Interviewer: The target is a cyclic nucleotide-binding domain-containing protein from Nitrososphaerota.

Target sequence: MGEIGEVMHLARSGRLIVKLSSEARPGEILVDASGKRVGKIAELIGPVKAPYASVIPMTDRTAKLVGAKVFSAGMAKPARRQRR

Starting nanobody, numbered sequentially: QVQLQESGGGLVQAGGSLRLSCAASGQGFSSLNTGWFRQAPGKEREFVALIIPSIGFAYYADSVQGRFTISRDNAETTVYLQMNSLKPEDTAVYYCAAMEGAYWSSRKDFPYWGQGTQVTVSS

Backbone model:
């Protein structure tokens, strides 16, 4: 639905570095073009006018994601896992 | 408290190179991201570069992109600014600065500053 940006590289920490093309927030879940989970935004980095996101991967196939466009799948909900 | 100390400034001819150093002392420096600002006479202090070593990210102002390189010595908590192809408009006092995060809008987001080192580029 809404394109967030493009995966630029995999950092040594294991984080995916995404160049943002739209507004994004920590906690946002990212998917690839086919709807498969990519990861969760941990933090924003860079200047406010040209930001990047550091993304915690939710997939083992991180190297294949370099160059991929990523899209928002919404925010992670508060932990109601305790209510189930 | 974290204290920052710049060194390596001086007088250089246009087209030349200098390397600035920013040495840190005090508790807590390892959790900070370090960068450089500069201030020319009569102008406001402006962003130059920032490094985030833990994720391998360096960001540069457009005016220095391709000529300046920020780096860190892994053996010490010293941050360097390699300045190549210097121009007279690079003449300024260069300040080392540090912050806990890496998402900024202005110099006010940087709580730690050095005293500055003068760089003068003559034509």
């Amino acid at each position: 639905m809404g394109e967030i940006g493009e995966v630029m590289h995999l950092a040594r920490s294991g984080r995916l570095i995404v160049k943002l093309s739209s507004e994004a927030r920590p906690g946002e879940i990212l998917v690839d073009a086919s709807g498969k989970r990519v990861g969760k935004i941990a933090e924003l980095i860079g200047p406010v006018k040209a930001p990047y996101a550091s993304v915690i991967p939710m997939t083992d196939r991180t190297a294949k994601l370099v160059g991929a466009k990523v899209f928002s799948a919404g925010m992670a909900k508060p932990a109601r896992r305790q209510r189930r | 408290q974290v204290q920052l100390q710049e060194s390596g400034g001086g007088l250089v001819q246009a087209g030349g190179s200098l390397r600035l150093s920013c040495a840190a002392s005090g508790q807590g420096f390892s959790s900070l991201n370090t960068g450089w600002f500069r201030q020319a006479p009569g102008k406001e202090r402006e962003f130059v570069a920032l490094i985030i070593p833990s994720i391998g990210f360096a960001y540069y102002a457009d005016s220095v992109q391709g000529r300046f390189t920020i780096s860190r010595d892994n053996a010490e908590t010293t941050v360097y600014l390699q300045m190549n192809s210097l121009k007279p408009e690079d003449t300024a006092v260069y300040y080392c600065a540090a912050m806990e995060g890496a998402y900024w809008s202005s110099r006010k987001d940087f709580p730690y500053w050095g005293q500055g080192t003068q760089v003068t580029v003559s034509s």

Designer: All structures and binding effects here are computed rather than measured.

Interviewer: What happens when the binder changes F to I at position 57 and Y to E at position 103?

Designer: The pair is predicted to destabilize the complex greatly, and no reliable binding arrangement emerges. Binder F57, in CDR2, lay against target I45 and Y52, while Y103, in CDR3, covered target L44, I45 and V48. Losing both rings and bringing a charge to that hydrophobic patch could explain it. The starting design remains the incumbent.

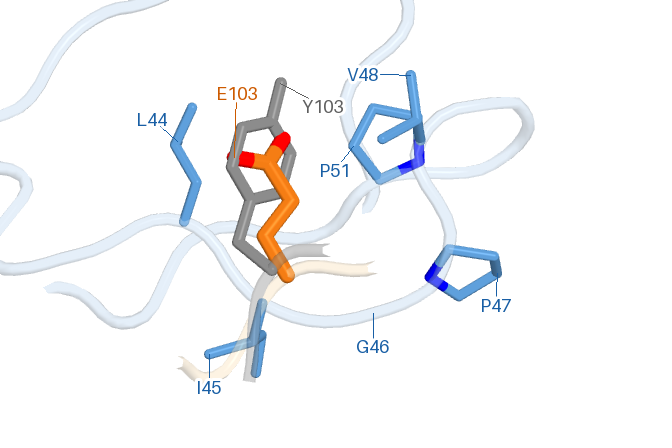
Y to E at position 103 near target L44, I45 and V48, with the old side chain gray, the new one orange and target residues blue. Dashes in these pictures mark polar contacts in a single prediction; only those that persist from model to model count as bonds in the text.

Interviewer: How about S to T at position 105, R to L at position 107 and K to Y at position 108?

Designer: These CDR3 changes are computed to be unfavorable and are dropped. Binder S105 rested on target V48, which T105 only grazes, and positions 107 and 108 make no lasting contact either way. Binder Y59 gains target G46, but Y103 loses target I45, suggesting the loop shifts.

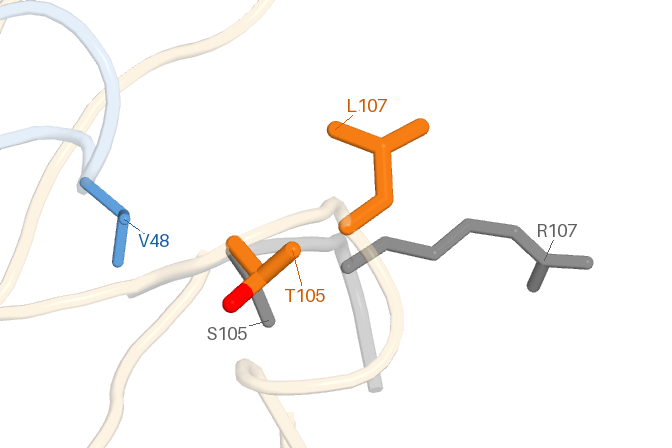
S to T at position 105 and R to L at position 107, with target V48.

Interviewer: And I to V at position 55 with Y to V at position 59?

Designer: This design is predicted to stabilize the complex and becomes the incumbent. Binder I55 only skimmed the target, whereas V55 packs against target R15, I45 and S54 and hydrogen-bonds through its backbone to target S13. Position 59 moves from target P47 to G46. Smaller side chains may let CDR2 settle closer, although binder F57 and Y103 both lose target I45.

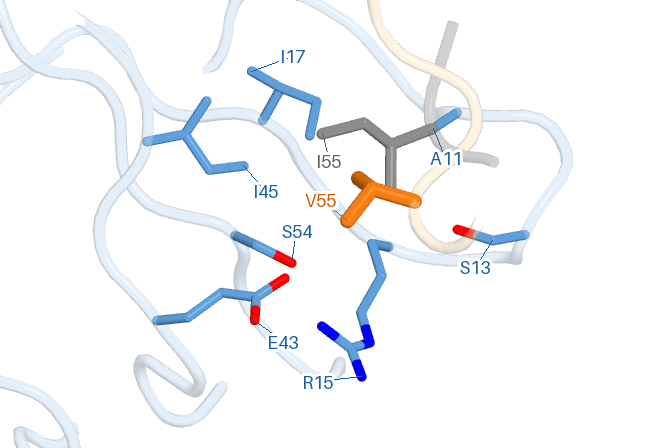
I to V at position 55, with target S13, R15, I45 and S54.

Interviewer: What of G to T at position 56, Y to F at position 103 and S to V at position 105?

Designer: They are computed to be strongly unfavorable, so the incumbent stands. Locally they look useful: binder T56 touches target R12 and bonds through its backbone to target H9, F103 adds target I45, and V105 sits more firmly on target V48. But binder V55 loses its bond to target S13 and its contact with target I45, which may outweigh those gains.

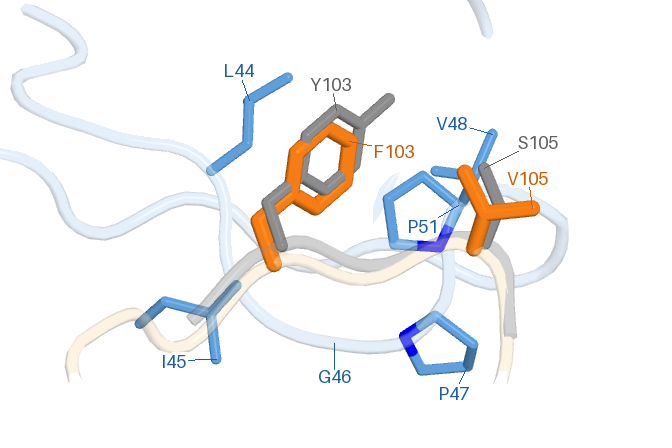
Y to F at position 103 and S to V at position 105, with target L44, I45 and V48.

Interviewer: Take V to I at position 55, F to G at position 57 and W to F at position 104.

Designer: The computed effect is favorable, and all three enter the incumbent. Binder G57 gives up the ring's packing on target H9, I17 and Y52, yet new backbone hydrogen bonds appear: I55 with the backbone of target S13, G56 with that of target R12, and A58 with target H9. Removing the ring plausibly lets the main chain approach, though no change is tested alone. Binder F104 preserves tryptophan's backbone bonds to target G46 and V48, and framework F47 now meets target P47.

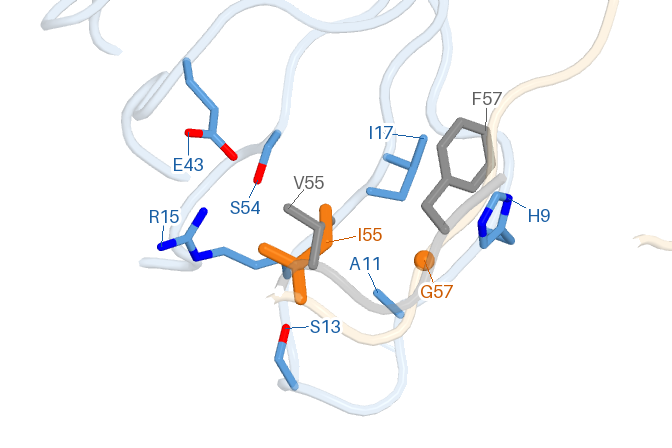
V to I at position 55 and F to G at position 57, with target H9, S13, R15 and I17.

Interviewer: What comes of S to R at position 30, K to R at position 108 and P to L at position 111?

Designer: The predicted effect is essentially neutral, and the incumbent is retained. None of these binder positions, in CDR1 and CDR3, holds a steady contact with the target before or after.

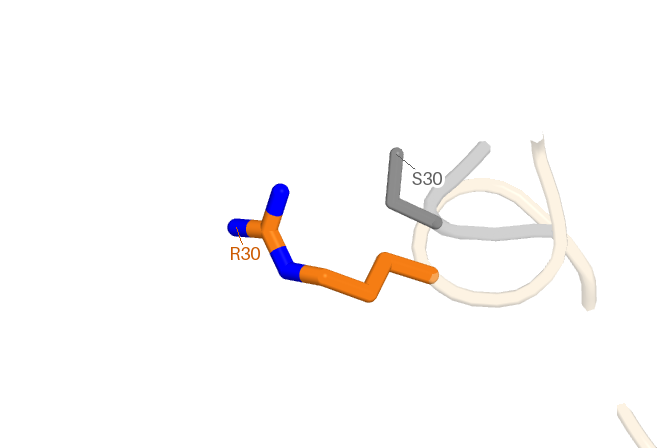
S to R at position 30, with no target residue near enough to draw.

Interviewer: Now A to V at position 58, V to Y at position 59 and A to T at position 102?

Designer: A large destabilization of the complex is predicted, so none is kept. Binder Y59 adds target I17, and T102 adds a bond to the backbone of target L44. However, position 58 loses its bond to target H9, G56 loses its bond to target R12, and framework Q65 leaves target M8 and Y52. The extra bulk may displace CDR2.

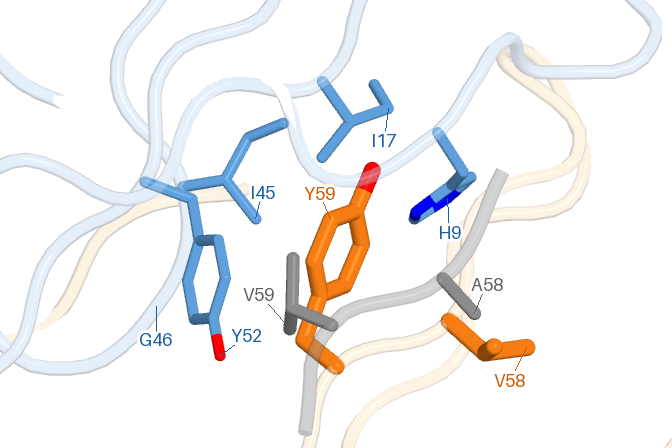
V to Y at position 59 and A to V at position 58, with target H9, I17, I45 and Y52.

Interviewer: Suppose we change G to Y at position 57, F to M at position 104 and S to W at position 105.

Designer: That is computed to be highly unfavorable, with no dependable docked structure, and is discarded. Binder G57 and S105 only brushed the target, so large rings there may not fit. Methionine also replaces the ring that lay over target G46 and P47. The effects cannot be separated.

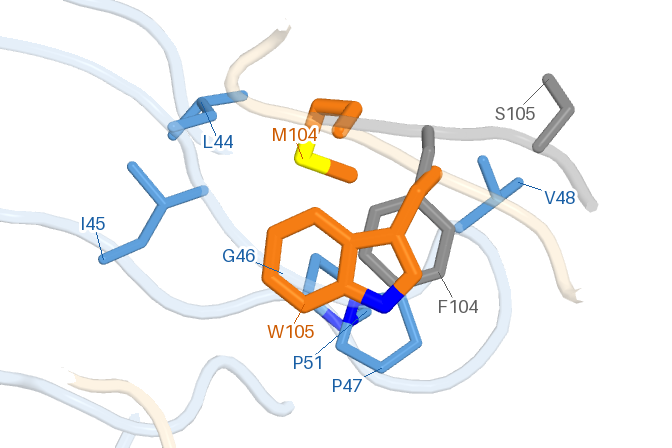
F to M at position 104 and S to W at position 105, with target G46, P47 and V48.

Interviewer: What about T to S at position 34 and E to R at position 100?

Designer: The complex is predicted to be about as stable as before, and the incumbent stays. Neither binder position engages the target steadily, which may be why even a charge reversal in CDR3 matters little.

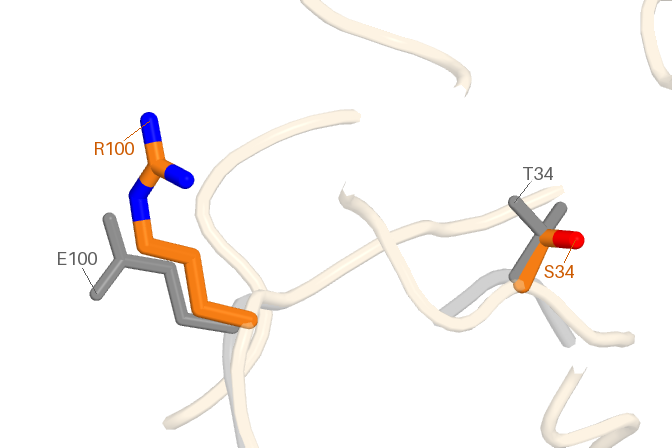
T to S at position 34 and E to R at position 100, with no target residue near enough to draw.

Interviewer: How do I to V at position 52, G to F at position 57 and V to Y at position 59 fare?

Designer: They are predicted to destabilize the complex severely and are set aside. The shortened binder V52 no longer reaches target I45. F57 covers target I17, I45 and Y52, and Y59 trades target I45 for P47. Meanwhile binder I55 loses both bonds to target S13, and F47 loses target P47. Ring packing seems a poor substitute for a close backbone.

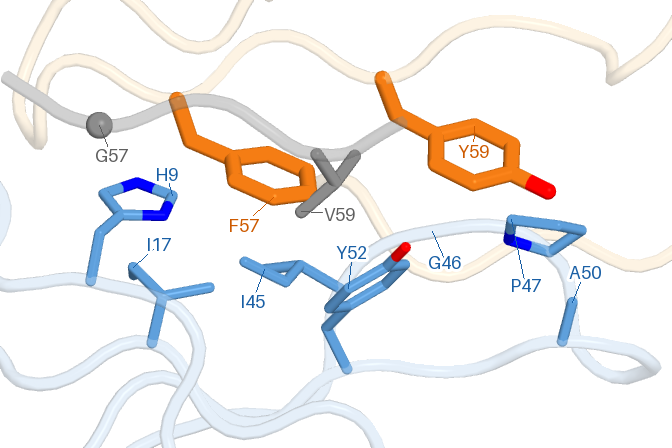
V to Y at position 59 and G to F at position 57, with target I17, I45, P47 and Y52.

Interviewer: Consider I to M at position 52, G to L at position 56 and Y to F at position 103.

Designer: The result is computed to be unfavorable, leaving the incumbent in place. Binder M52 keeps target I45, L56 retains its backbone bond while packing on target R12 and S13, and F103 extends to target P47 and P51. The only bond lost joins binder Q65 to target Y52, so the contacts explain this poorly.

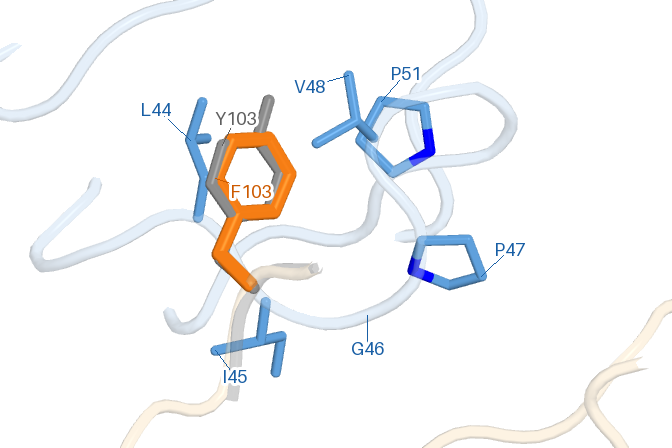
Y to F at position 103, with target L44, I45, P47, V48 and P51.

Interviewer: And A to P at position 58, V to Y at position 59 and M to I at position 99?

Designer: This set is predicted to destabilize the complex sharply and is not adopted. No trustworthy arrangement is found. Proline lacks an amide hydrogen and restricts the main chain, which could disrupt the bond binder A58 made to target H9. Tyrosine also enlarges a residue seated on target I45 and Y52, while binder M99 had no stable contact.

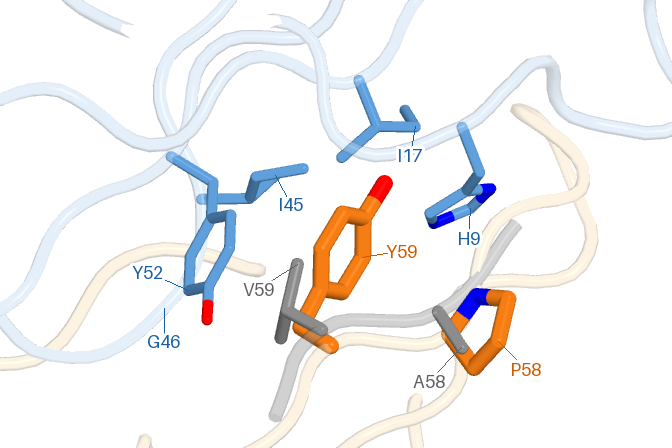
V to Y at position 59 and A to P at position 58, with target H9, I45 and Y52.

Interviewer: What follows from P to V at position 53, G to F at position 57 and V to Y at position 59?

Designer: These are computed to be very unfavorable, and the incumbent holds. Binder V53 gains a backbone bond to target R12, and F57 packs broadly. Yet I55 again loses its bonds to target S13, and F47 again leaves target P47. The same losses arose with F57 and Y59 earlier, which points to that pair.

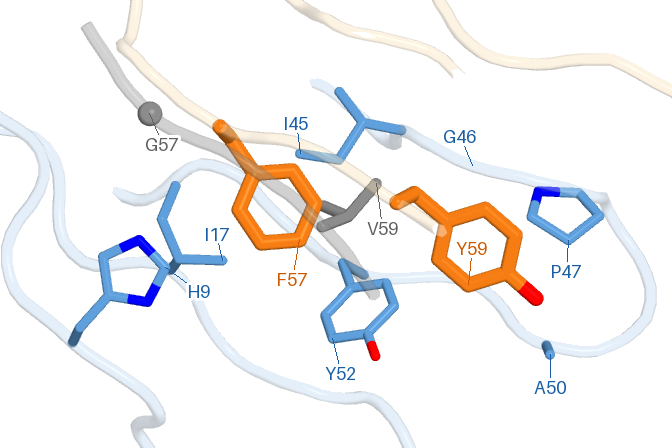
V to Y at position 59 and G to F at position 57, with target H9, I45, P47 and Y52.

Interviewer: Take I to F at position 52, G to F at position 56 and F to N at position 104.

Designer: The prediction is a strongly destabilized complex with no credible binding mode, so they are dropped. Rings may crowd CDR2 where binder I52 met target I45 and G56 bonded to target R12. Small, polar asparagine would also cover target G46 and P47 less well than phenylalanine.

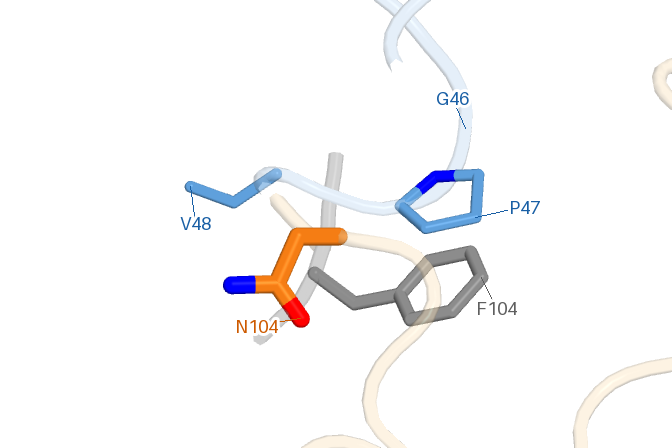
F to N at position 104, laid onto the earlier design's pose, with target G46, P47 and V48.

Interviewer: How about G to A at position 56, A to R at position 58 and F to L at position 104?

Designer: Together they are computed to be heavily unfavorable and are not kept. The binder's placement becomes uncertain. All three original residues made backbone bonds, to target R12, H9, and G46 and V48 respectively. Added bulk in CDR2 or the missing CDR3 ring could disturb these.

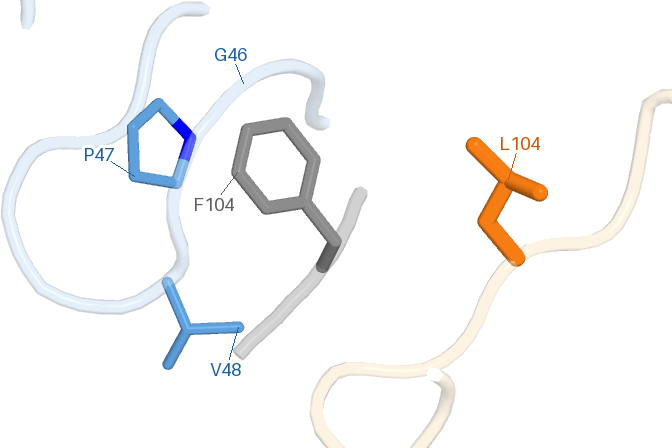
F to L at position 104, laid onto the earlier design's pose, with target G46, P47 and V48.

Interviewer: What about P to V at position 53, M to I at position 99 and P to L at position 111?

Designer: This combination is predicted to stabilize the complex and becomes the incumbent. Binder P53 scarcely touched target R12, and none of the new residues has a steady target contact, so contacts don't explain the gain. Replacing two prolines might let the loops adjust, but that is conjecture.

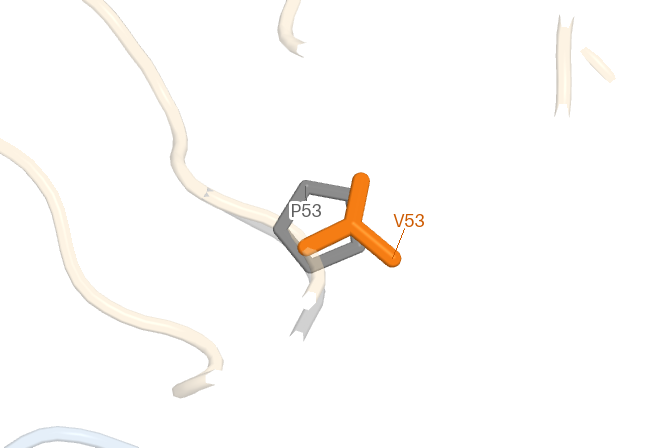
P to V at position 53, with no target residue near enough to draw.

Interviewer: Now I to V at position 55, G to R at position 57 and Y to N at position 103?

Designer: They are computed to be deeply unfavorable, yielding no reliable complex, and are discarded. Binder V55 was accommodated earlier, so suspicion falls more on a long, charged arginine beside target H9 and A11, and on asparagine replacing the ring over target L44, I45 and V48.

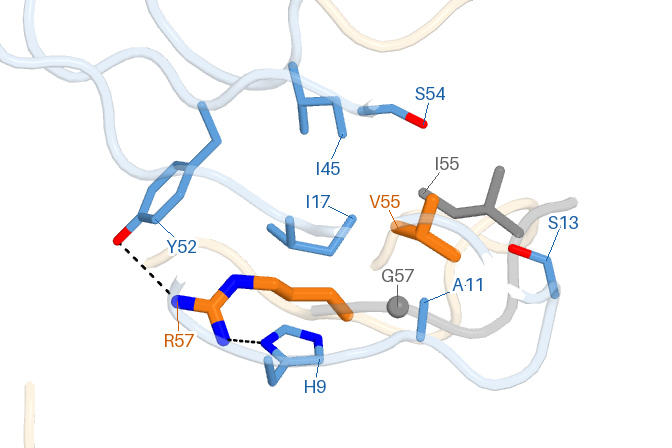
I to V at position 55 and G to R at position 57, with target H9, A11 and S13.

Interviewer: And G to S at position 57 with F to L at position 104?

Designer: The pair is predicted to destabilize the complex substantially, so the incumbent remains. Binder S57 gains a hydrogen bond to target H9 and packs on target A11 and I17. L104 keeps its backbone bonds but loses target P47. Aromatic rings stack well on proline, so that loss may matter, though serine could also constrain CDR2.

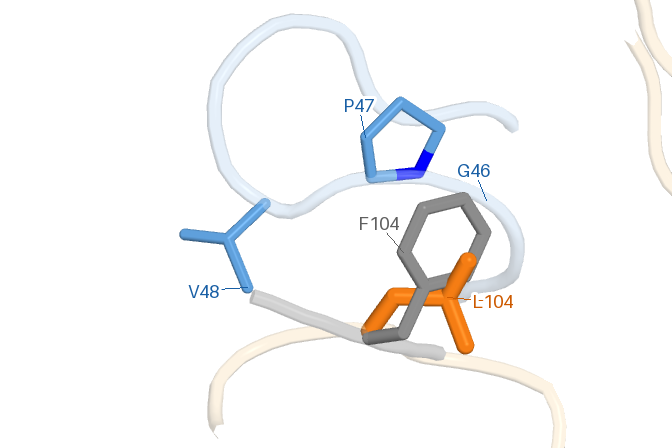
F to L at position 104, with target G46, P47 and V48.

Interviewer: What happens with A to V at position 102, Y to G at position 103 and S to L at position 105?

Designer: The design is computed to be markedly unfavorable and is not carried forward. Binder V102 keeps alanine's contacts with target I45 and G46, and L105 packs on target V48. But G103 abandons target L44, I45 and V48 and merely brushes G46, which is the likeliest cost.

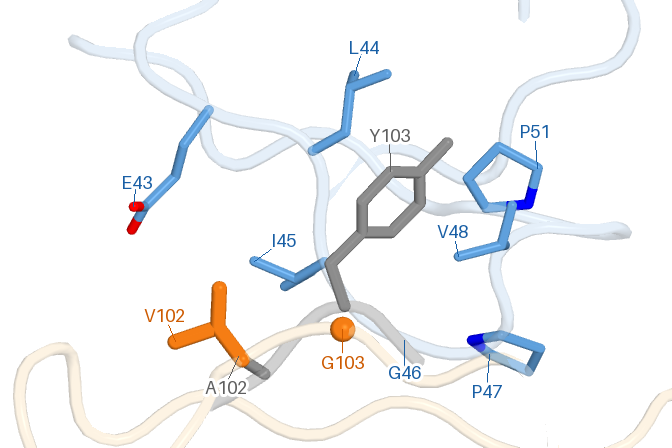
A to V at position 102 and Y to G at position 103, with target L44, I45, G46 and V48.

Interviewer: Which design is best overall?

Designer: The incumbent, which differs from the start by V53, G57, V59, I99, F104 and L111. Its complex is predicted to be far more stable, with a confidently modelled interface.

Its sequence: QVQLQESGGGLVQAGGSLRLSCAASGQGFSSLNTGWFRQAPGKEREFVALIIVSIGGAVYADSVQGRFTISRDNAETTVYLQMNSLKPEDTAVYYCAAIEGAYFSSRKDFLYWGQGTQVTVSS

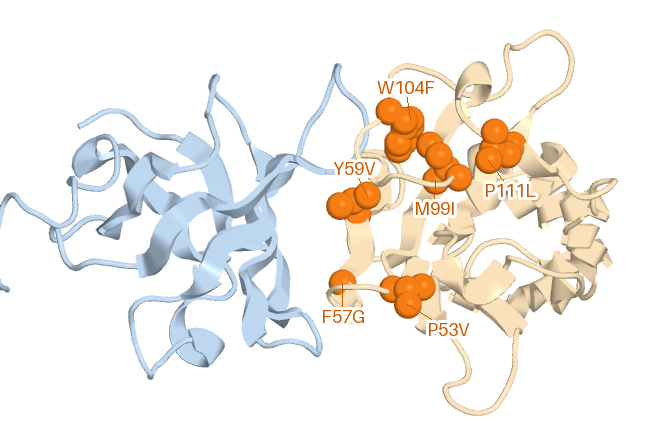
The whole final complex, with the target pale blue, the binder pale orange and side chains that differ from the start as orange spheres.

Interviewer: What does this target want from a binder?

Designer: The predictions favor backbone hydrogen bonds at two sites, supported by hydrophobic packing. At the first, binder I55, G56 and A58 bond to target S13, R12 and H9. This appears to suit glycine at 56 and 57, alanine at 58, and medium aliphatic residues, I52 and V59, against target I45.

At the second, binder A102 and F104 pair with the backbone of target G46 and V48. Tyrosine is favored at 103, over target L44, I45 and V48, and an aromatic ring at 104, over target P47. The framework helps too: binder F47 meets target P47, D62 forms a salt bridge with target K19, Y60 and Q65 bond to target Y52, and N74 bonds to target R12.

The predictions argue against enlarging positions 56 to 59 of this binder, or replacing the rings at 103 and 104 with nonaromatic residues, although these changes always come in groups. Extra side-chain contacts tend not to pay when backbone bonds are lost.